The surface covered by this nanobody is a helical stretch and a neighbouring strand on its target, a VWFA domain-containing protein. Acidic side chains lie there beside methionines and small residues that leave the backbone accessible.

Target sequence: MDLLVVVDGVTDYGAWRKVFDEDEGERAKFADSMEAGPLDNDKVAIVAYGVDMEAMGAFMGTPEFAERTSSIQTGVNLYNLEALSQ

Starting nanobody: QVQLVESGGGMVQPGGSLRLSCAASGFTFNDLAMSWVRRAPGKGPEWVSDILIRSGGTYYADSVKGRFTISRDNAKNTLYLQMNSLKPEDTALYYCVKNFIVDGRFAFSWGQGTQVTVSS

Structure prediction before any mutation:
Amino acid sequence: MDLLVVVDGVTDYGAWRKVFDEDEGERAKFADSMEAGPLDNDKVAIVAYGVDMEAMGAFMGTPEFAERTSSIQTGVNLYNLEALSQ
Amino acid sequence: QVQLVESGGGMVQPGGSLRLSCAASGFTFNDLAMSWVRRAPGKGPEWVSDILIRSGGTYYADSVKGRFTISRDNAKNTLYLQMNSLKPEDTALYYCVKNFIVDGRFAFSWGQGTQVTVSS
Repeated sequence: MDLLVVVDGVTDYGAWRKVFDEDEGERAKFADSMEAGPLDNDKVAIVAYGVDMEAMGAFMGTPEFAERTSSIQTGVNLYNLEALSQ
Repeated sequence: QVQLVESGGGMVQPGGSLRLSCAASGFTFNDLAMSWVRRAPGKGPEWVSDILIRSGGTYYADSVKGRFTISRDNAKNTLYLQMNSLKPEDTALYYCVKNFIVDGRFAFSWGQGTQVTVSS
């Protein structure tokens, strides 16, 4: 599954990016690739390809992840990516 | 409303074993994984193990690999954690957690926790 992930509450992108980069080994277990960049209004966009949703949920949908990331973000929103047909 | 009820905790000597159980009230299409998470005194939550709902894949924290085994009985909607070769540092409140998606967001539900104490 391919996803757009929008991260809310990122007031310090540098701090956020450090945590994101530290998790690279874990992300490789559930996605083929992820690329992240800052957006306006304290947000980050992540484009994720080849995602195993169950494995991603087991990593990111946990109290441990929520507490570990609570100082750098406030929420994560998921959208399906689908190539435009026609 | 999902309810998760843990049991099987207790006091055990170092090197001993315990088996934790978590009774779940069923699973839905949006359910992703079940996990064991522990809180040691004065510390934040520590992830212990996952089992993926559809695939059955299992994962472990390095600190418990080779000693703990997560499993699930789908017919009984029950999650287990077999804990062998227990150490004092395994002392914690152990929670069963279910991970799912609601309204485009990851979410989780906790159980109440079951206490595991490893001491002489």

All structures and binding changes here come from computational prediction, not measurement. Numbering is sequential along each chain and follows no antibody scheme. Each candidate is built on, and compared with, the best design so far, called the parent sequence.

Should L32F, V97I and A107L together be avoided? Binder L32 in CDR1 rests against target M53 and E54. In CDR3, V97 meets target P63 and A107 grazes target G61.

Result: Yes, predicted binding drops. The candidate has no reliable pose. All three side chains grow, so crowding is plausible, but none can be blamed individually.

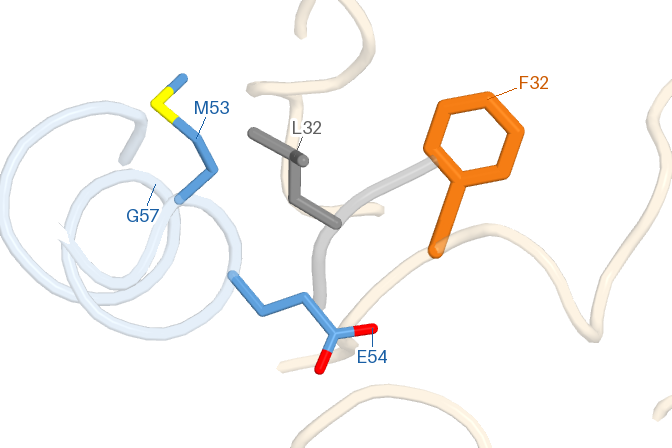
L32F is overlaid on the parent's pose near target M53, E54 and G57, with the old side chain gray, the new one orange and target residues blue. In every panel, a dashed line is a polar contact in that particular model; only those that persist from model to model count as bonds in the text.

How does a candidate with N99Y, G104L and F108L in CDR3 fare against the parent sequence? Binder N99 touches target G61, G104 pairs backbones with target L78, and F108 covers target G61, T62, P63 and A66.

Result: It is predicted to fare worse. Its placement is uncertain, so contacts cannot show which substitution is responsible.

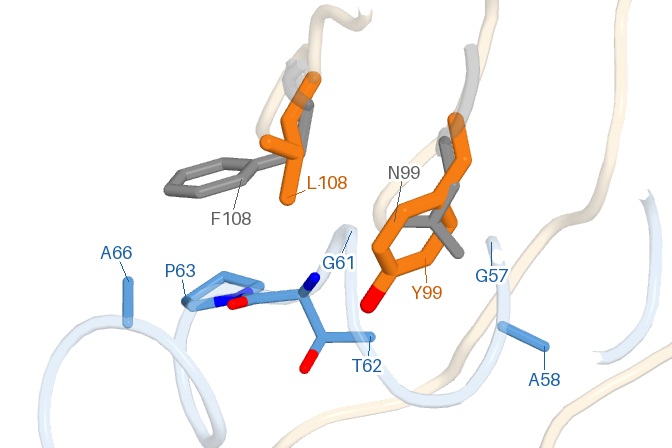
N99Y and F108L are overlaid on the parent's pose near target G57, G61 and P63.

Can N30S out-bind the parent sequence? Binder N30, in CDR1, has no consistent contact with the target.

Result: No, it falls short in the prediction. No dependable pose emerges, and the contacts do not explain the loss.

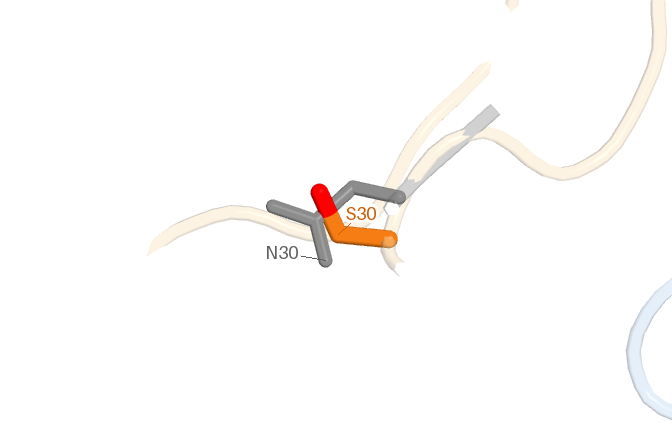
N30S is shown with no target residue close enough to draw.

Is G57E in the binder's CDR2 bad news for binding? This glycine makes no lasting contact with the target.

Result: Yes, modelled binding suffers. The binder cannot be placed with confidence, and the cause is unclear.

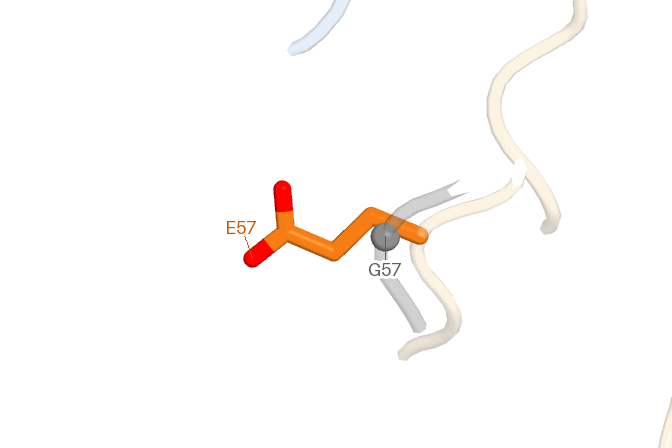
Binder substitution G57E appears without any target residue in drawing range.

Should R105W be avoided? Binder R105, in CDR3, hydrogen-bonds to N77 on the target strand.

Result: Yes, computed binding drops. The pose is unresolved, but a rigid, uncharged indole may be a poor replacement for arginine's flexible reach toward polar partners.

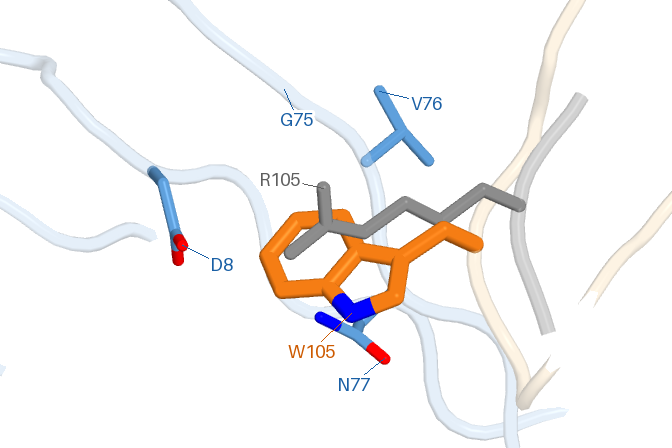
R105W is shown beside target D8, G75, V76 and N77.

How does the combination of S35Q, F106M and F108Q compare with the parent sequence? Binder S35 in CDR1 only brushes target T62. In CDR3, F106 lies against target M53, M56, G57, M60, G61 and L78, and F108 against target G61 to P63 and A66.

Result: It fares far better in the prediction and becomes the parent sequence. Q35 hydrogen-bonds to the backbone of target A58, and Q108 to that of target G61, while M106 keeps contact with target G57, M60 and L78. The framework also resettles: V37 reaches target P63, W47 gains contact with target T62 and a backbone hydrogen bond with E64, and R39 loses its salt bridge to target E67. Glutamine amides probably suit the accessible helix backbone, though the gain belongs to the three substitutions as a set.

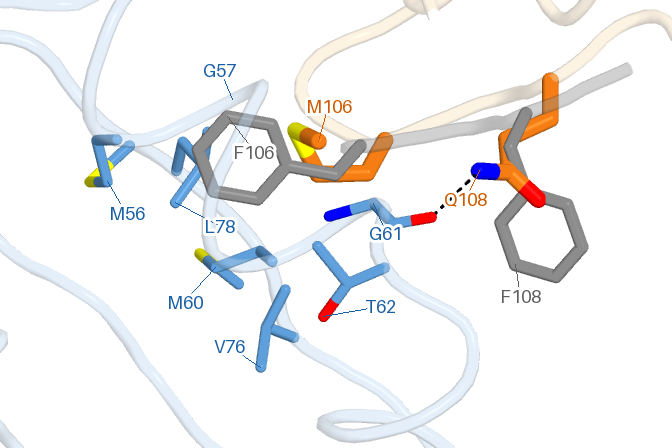
F106M and F108Q are shown with target residues including G57, M60, G61 and L78.

Can a candidate with I101L, R105S and Q108F out-bind the new parent sequence? In CDR3, I101 lightly touches target M53 and L78, R105 hydrogen-bonds to target N77, and Q108 to the backbone of target G61.

Result: No, it is predicted to fall far short. There is no trustworthy pose. Phenylalanine cannot make glutamine's side-chain hydrogen bond, and serine lacks arginine's reach, so lost polar contacts may contribute.

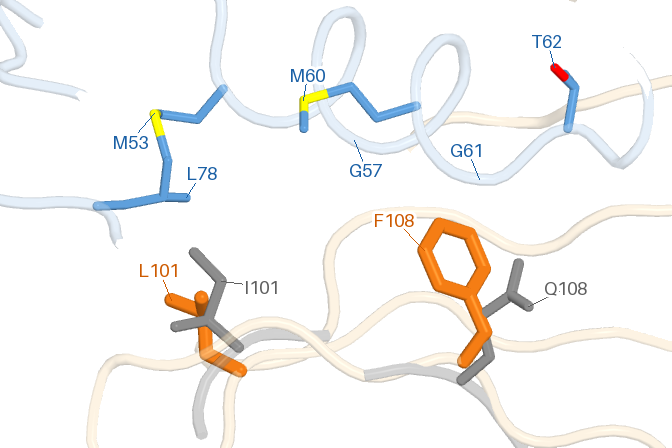
Q108F and I101L are overlaid on the parent's pose near target M53, G61 and L78.

Is S55K bad news for binding? Binder S55, in CDR2, hydrogen-bonds to target E54 through both backbone and side chain.

Result: No, predicted binding rises, and K55 is carried forward. The lysine keeps the backbone bond to target E54, lies against target D52 and forms a salt bridge with it. A longer, positive side chain appears to suit this acidic patch.

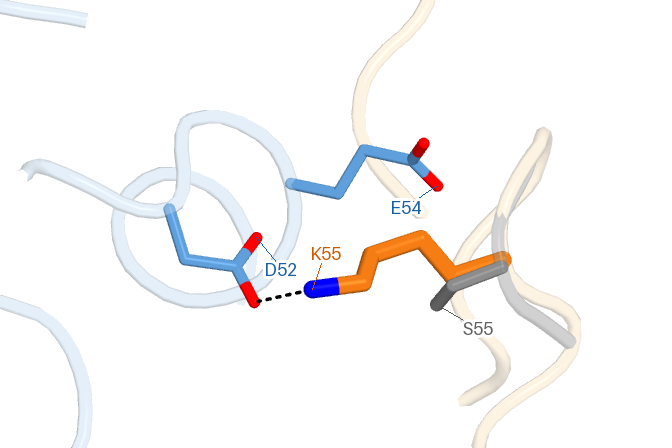
S55K is shown next to target D52 and E54.

How does a candidate carrying G57E, G104S and M106F fare? Binder G57 has no stable target contact, G104 pairs with the backbone of target L78, and M106 sits against target G57 and M60.

Result: It is predicted to fare better, and all three substitutions join the parent sequence. S104 keeps its backbone bond and touches target Y79. F106 covers target G57, M60 and G61 and pairs backbones with target V76, while binder R105 gains contacts with target T74 and G75. Closer pairing of CDR3 with the strand may explain the gain. Binder E57 sits near the like charge of target D52 and was unfavorable alone, so it may simply be tolerated here.

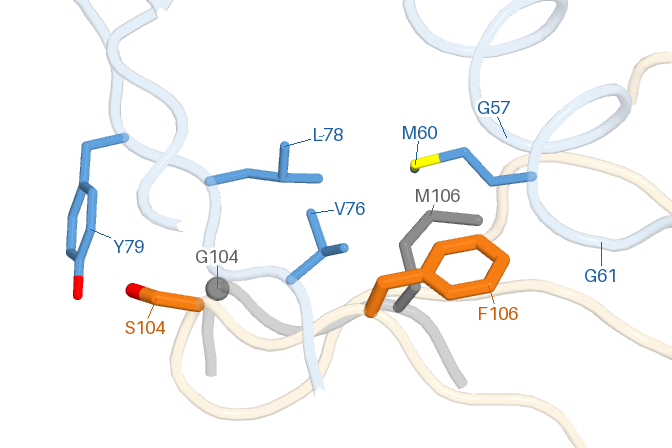
M106F and G104S are shown with target G57, M60, G61, V76, L78 and Y79.

Can I53Y out-bind the parent sequence? Binder I53, in CDR2, makes a backbone hydrogen bond to target E54.

Result: No, its computed binding falls far short. The backbone bond survives, but binder L32 loses contact with target E54 and G57, and binder D50 with target A58. The larger ring may shift CDR1 and CDR2 on the helix.

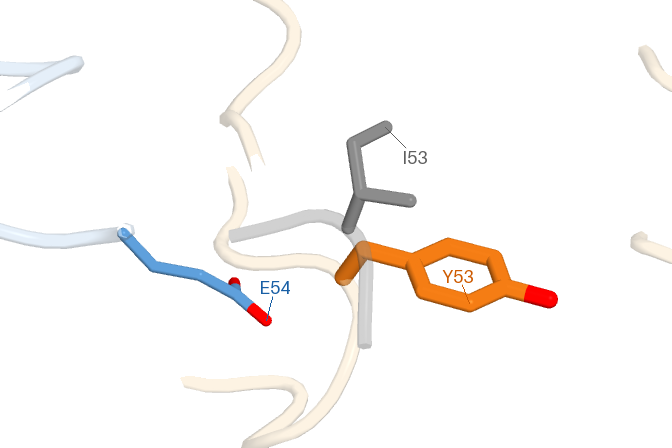
I53Y is shown beside target E54.

Does L52N spell trouble for binding? Binder L52, in CDR2, nestles against target E54 and A55.

Result: Yes, binding is expected to suffer. N52 still touches target E54 but loses A55, and binder L32 and D50 lose helix contacts too. A polar amide is probably a poorer match than leucine for the alanine's methyl group.

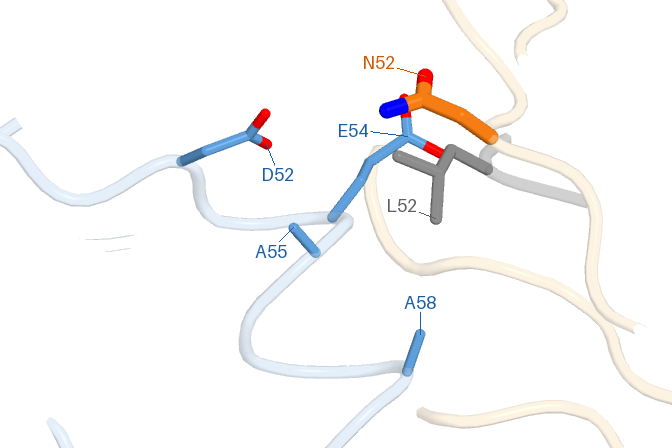
L52N is shown with target D52, E54, A55 and A58.

Should the set L52I, R54F and R105L be avoided? Binder L52 contacts target E54 and A55, and R54 in CDR2 rests on target E54 and bonds to it through the backbone. Binder R105 now forms a salt bridge with target D8, hydrogen-bonds to target N77 and the T74 backbone, and touches G75.

Result: Yes, predicted binding drops sharply. No reliable pose is found. Leucine cannot reproduce the polar side-chain contacts of R105, a likely cost, although the CDR2 substitutions may matter too.

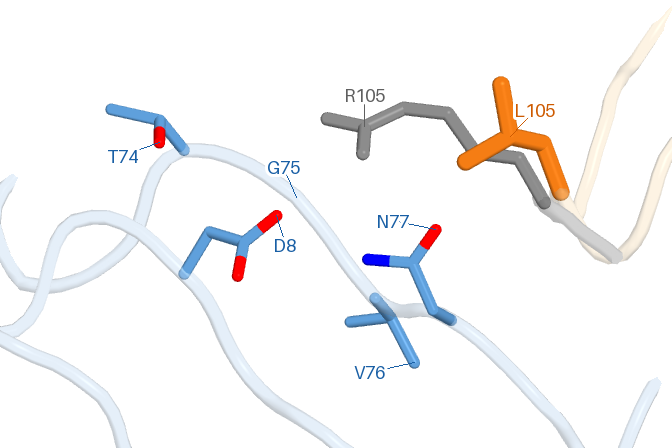
R105L is shown with target D8 and T74 to N77.

How do D31G, L52V and R54H together compare with the parent sequence? Binder D31 in CDR1 skims target E54, L52 leans on target E54 and A55, and R54 has packing and a backbone hydrogen bond with target E54.

Result: They fare far worse in the prediction. G31 gains a backbone bond with target E54, V52 keeps both partners, and H54 hydrogen-bonds to target D52 and E54. However, binder L32 and K55 lose their contacts with target E54, and R105 its bond to target T74. The new bonds may come at the price of a poorer overall fit, though the contacts do not clearly explain so large a loss.

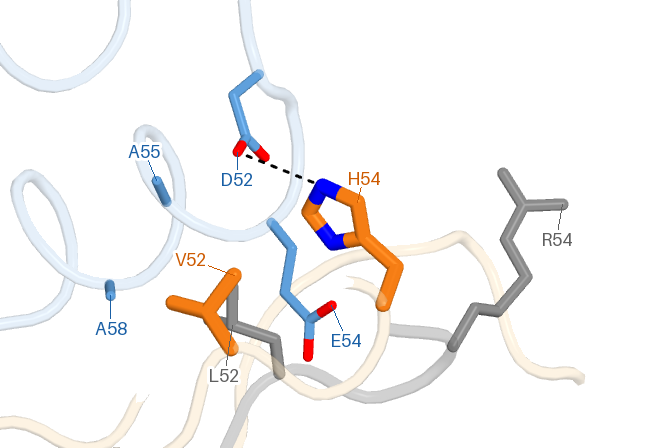
L52V and R54H are shown near target D52, E54, A55 and A58.

Can a candidate with I53W, K55S and N99Y out-bind the parent sequence? Binder I53 and K55 make backbone hydrogen bonds to target E54, K55 pairs with the charge of target D52, and N99 now hydrogen-bonds to the backbone of target G57.

Result: No, modelled binding falls far short. The pose is uncertain. Serine gives up the salt bridge, and the two large rings may crowd the helix, but these effects cannot be separated.

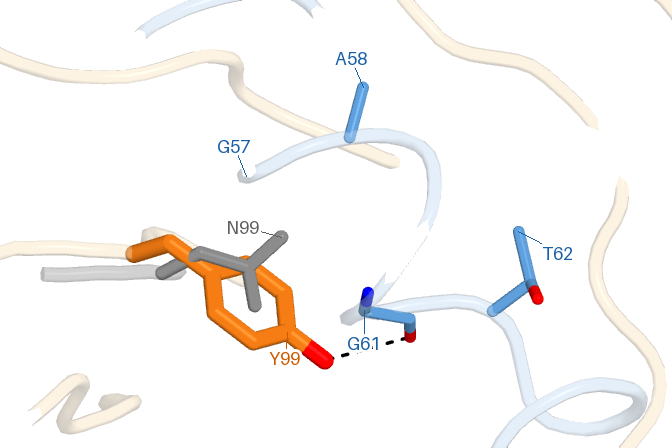
N99Y is shown with target G57, A58, G61 and T62.

Is D50I bad news for binding? Binder D50, in CDR2, sits against target A58.

Result: Yes, predicted binding suffers greatly. I50 still touches target A58, and binder Q35 gains a bond to the backbone of target G61. Yet binder A33 loses target A58, and L32 loses target E54 and G57. Although isoleucine looks a natural partner for alanine, its branched shape may displace CDR1.

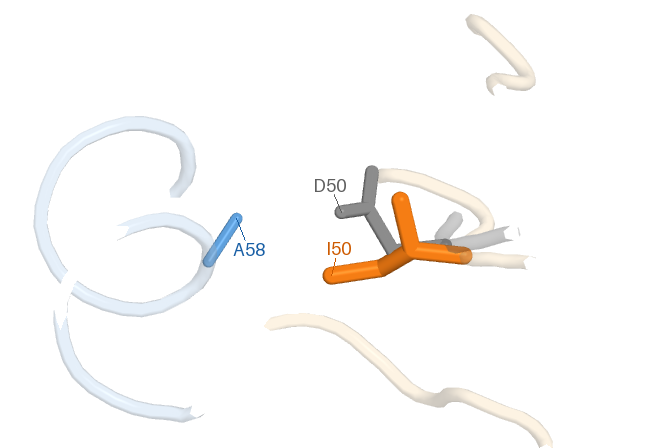
D50I is shown beside target A58.

Should A33Q, N99Y and R105N together be avoided? Binder A33 in CDR1 touches target A58, N99 bonds to the backbone of target G57, and R105 engages target D8, T74, G75 and N77.

Result: Yes, computed binding drops steeply. The candidate has no dependable placement. Added bulk against the helix and the lost charge beside target D8 are both plausible causes.

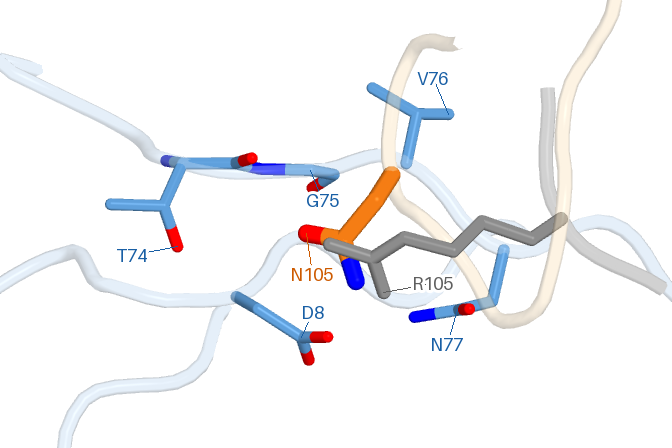
R105N is overlaid on the parent's pose near target D8 and T74 to N77.

How does a candidate with Q35I, L52H and R105H fare? Binder Q35 bonds to the backbone of target A58 and touches G61, L52 meets target E54 and A55, and R105 links target D8 with T74, G75 and N77.

Result: It is predicted to fare far worse. I35 keeps target G61 but loses the hydrogen bond, H52 retains both partners, and H105 holds target G75 and N77 without D8 or T74. Binder F106 gains packing with target V76, while L32, D50 and K55 each lose some. The missing polar bonds are a likely cause, though no substitution is isolated.

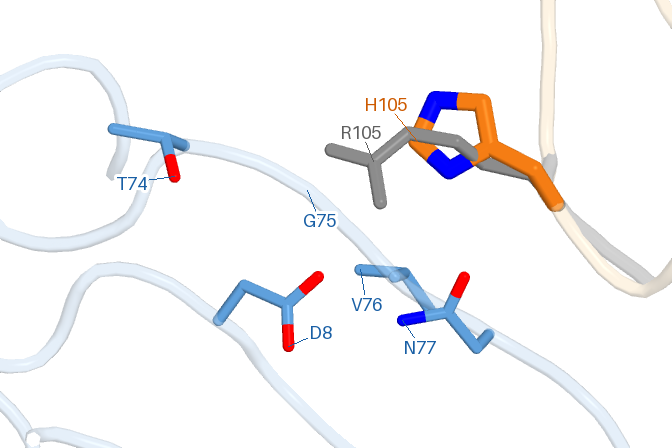
R105H is shown with target D8, T74, G75, V76 and N77.

The best design overall is the candidate made with G57E, G104S and M106F. It differs from the start by S35Q, S55K, G57E, G104S and F108Q, with F106 restored, and is predicted to bind far better, with a confidently modelled interface.

Final sequence: QVQLVESGGGMVQPGGSLRLSCAASGFTFNDLAMQWVRRAPGKGPEWVSDILIRKGETYYADSVKGRFTISRDNAKNTLYLQMNSLKPEDTALYYCVKNFIVDSRFAQSWGQGTQVTVSS

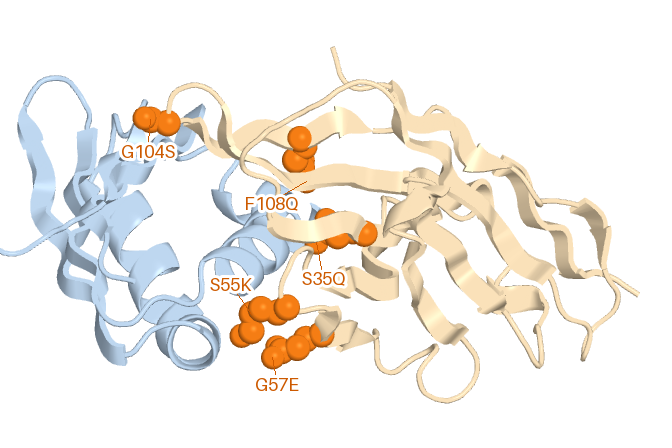
The final complex is shown with the target pale blue, the binder pale orange and side chains that differ from the start as orange spheres.

Along the target's helical stretch, the predictions favor amides that bond to accessible backbone: binder Q35, N99 and Q108 reach target A58, G57 and G61, respectively. Binder L32, A33, D50, L52 and F106 supply close packing around them, and framework V37, P45 and W47 cover target P63. At the acidic patch, they favor a positive side chain at binder position 55 for target D52, with the CDR2 backbone holding target E54. At the strand, they favor backbone pairing of binder S104 and F106 with target L78 and V76, and an arginine at binder position 105 to reach target D8, T74 and N77.

Single substitutions argue against a large ring at binder position 53 or 105, asparagine at 52, isoleucine at 50 and serine at 30. Tyrosine at 99 and shorter residues at 105 also look unfavorable, though they appear only in combinations. The predictions tend to penalize changes that loosen binder L32 from the helix, even when new hydrogen bonds form elsewhere.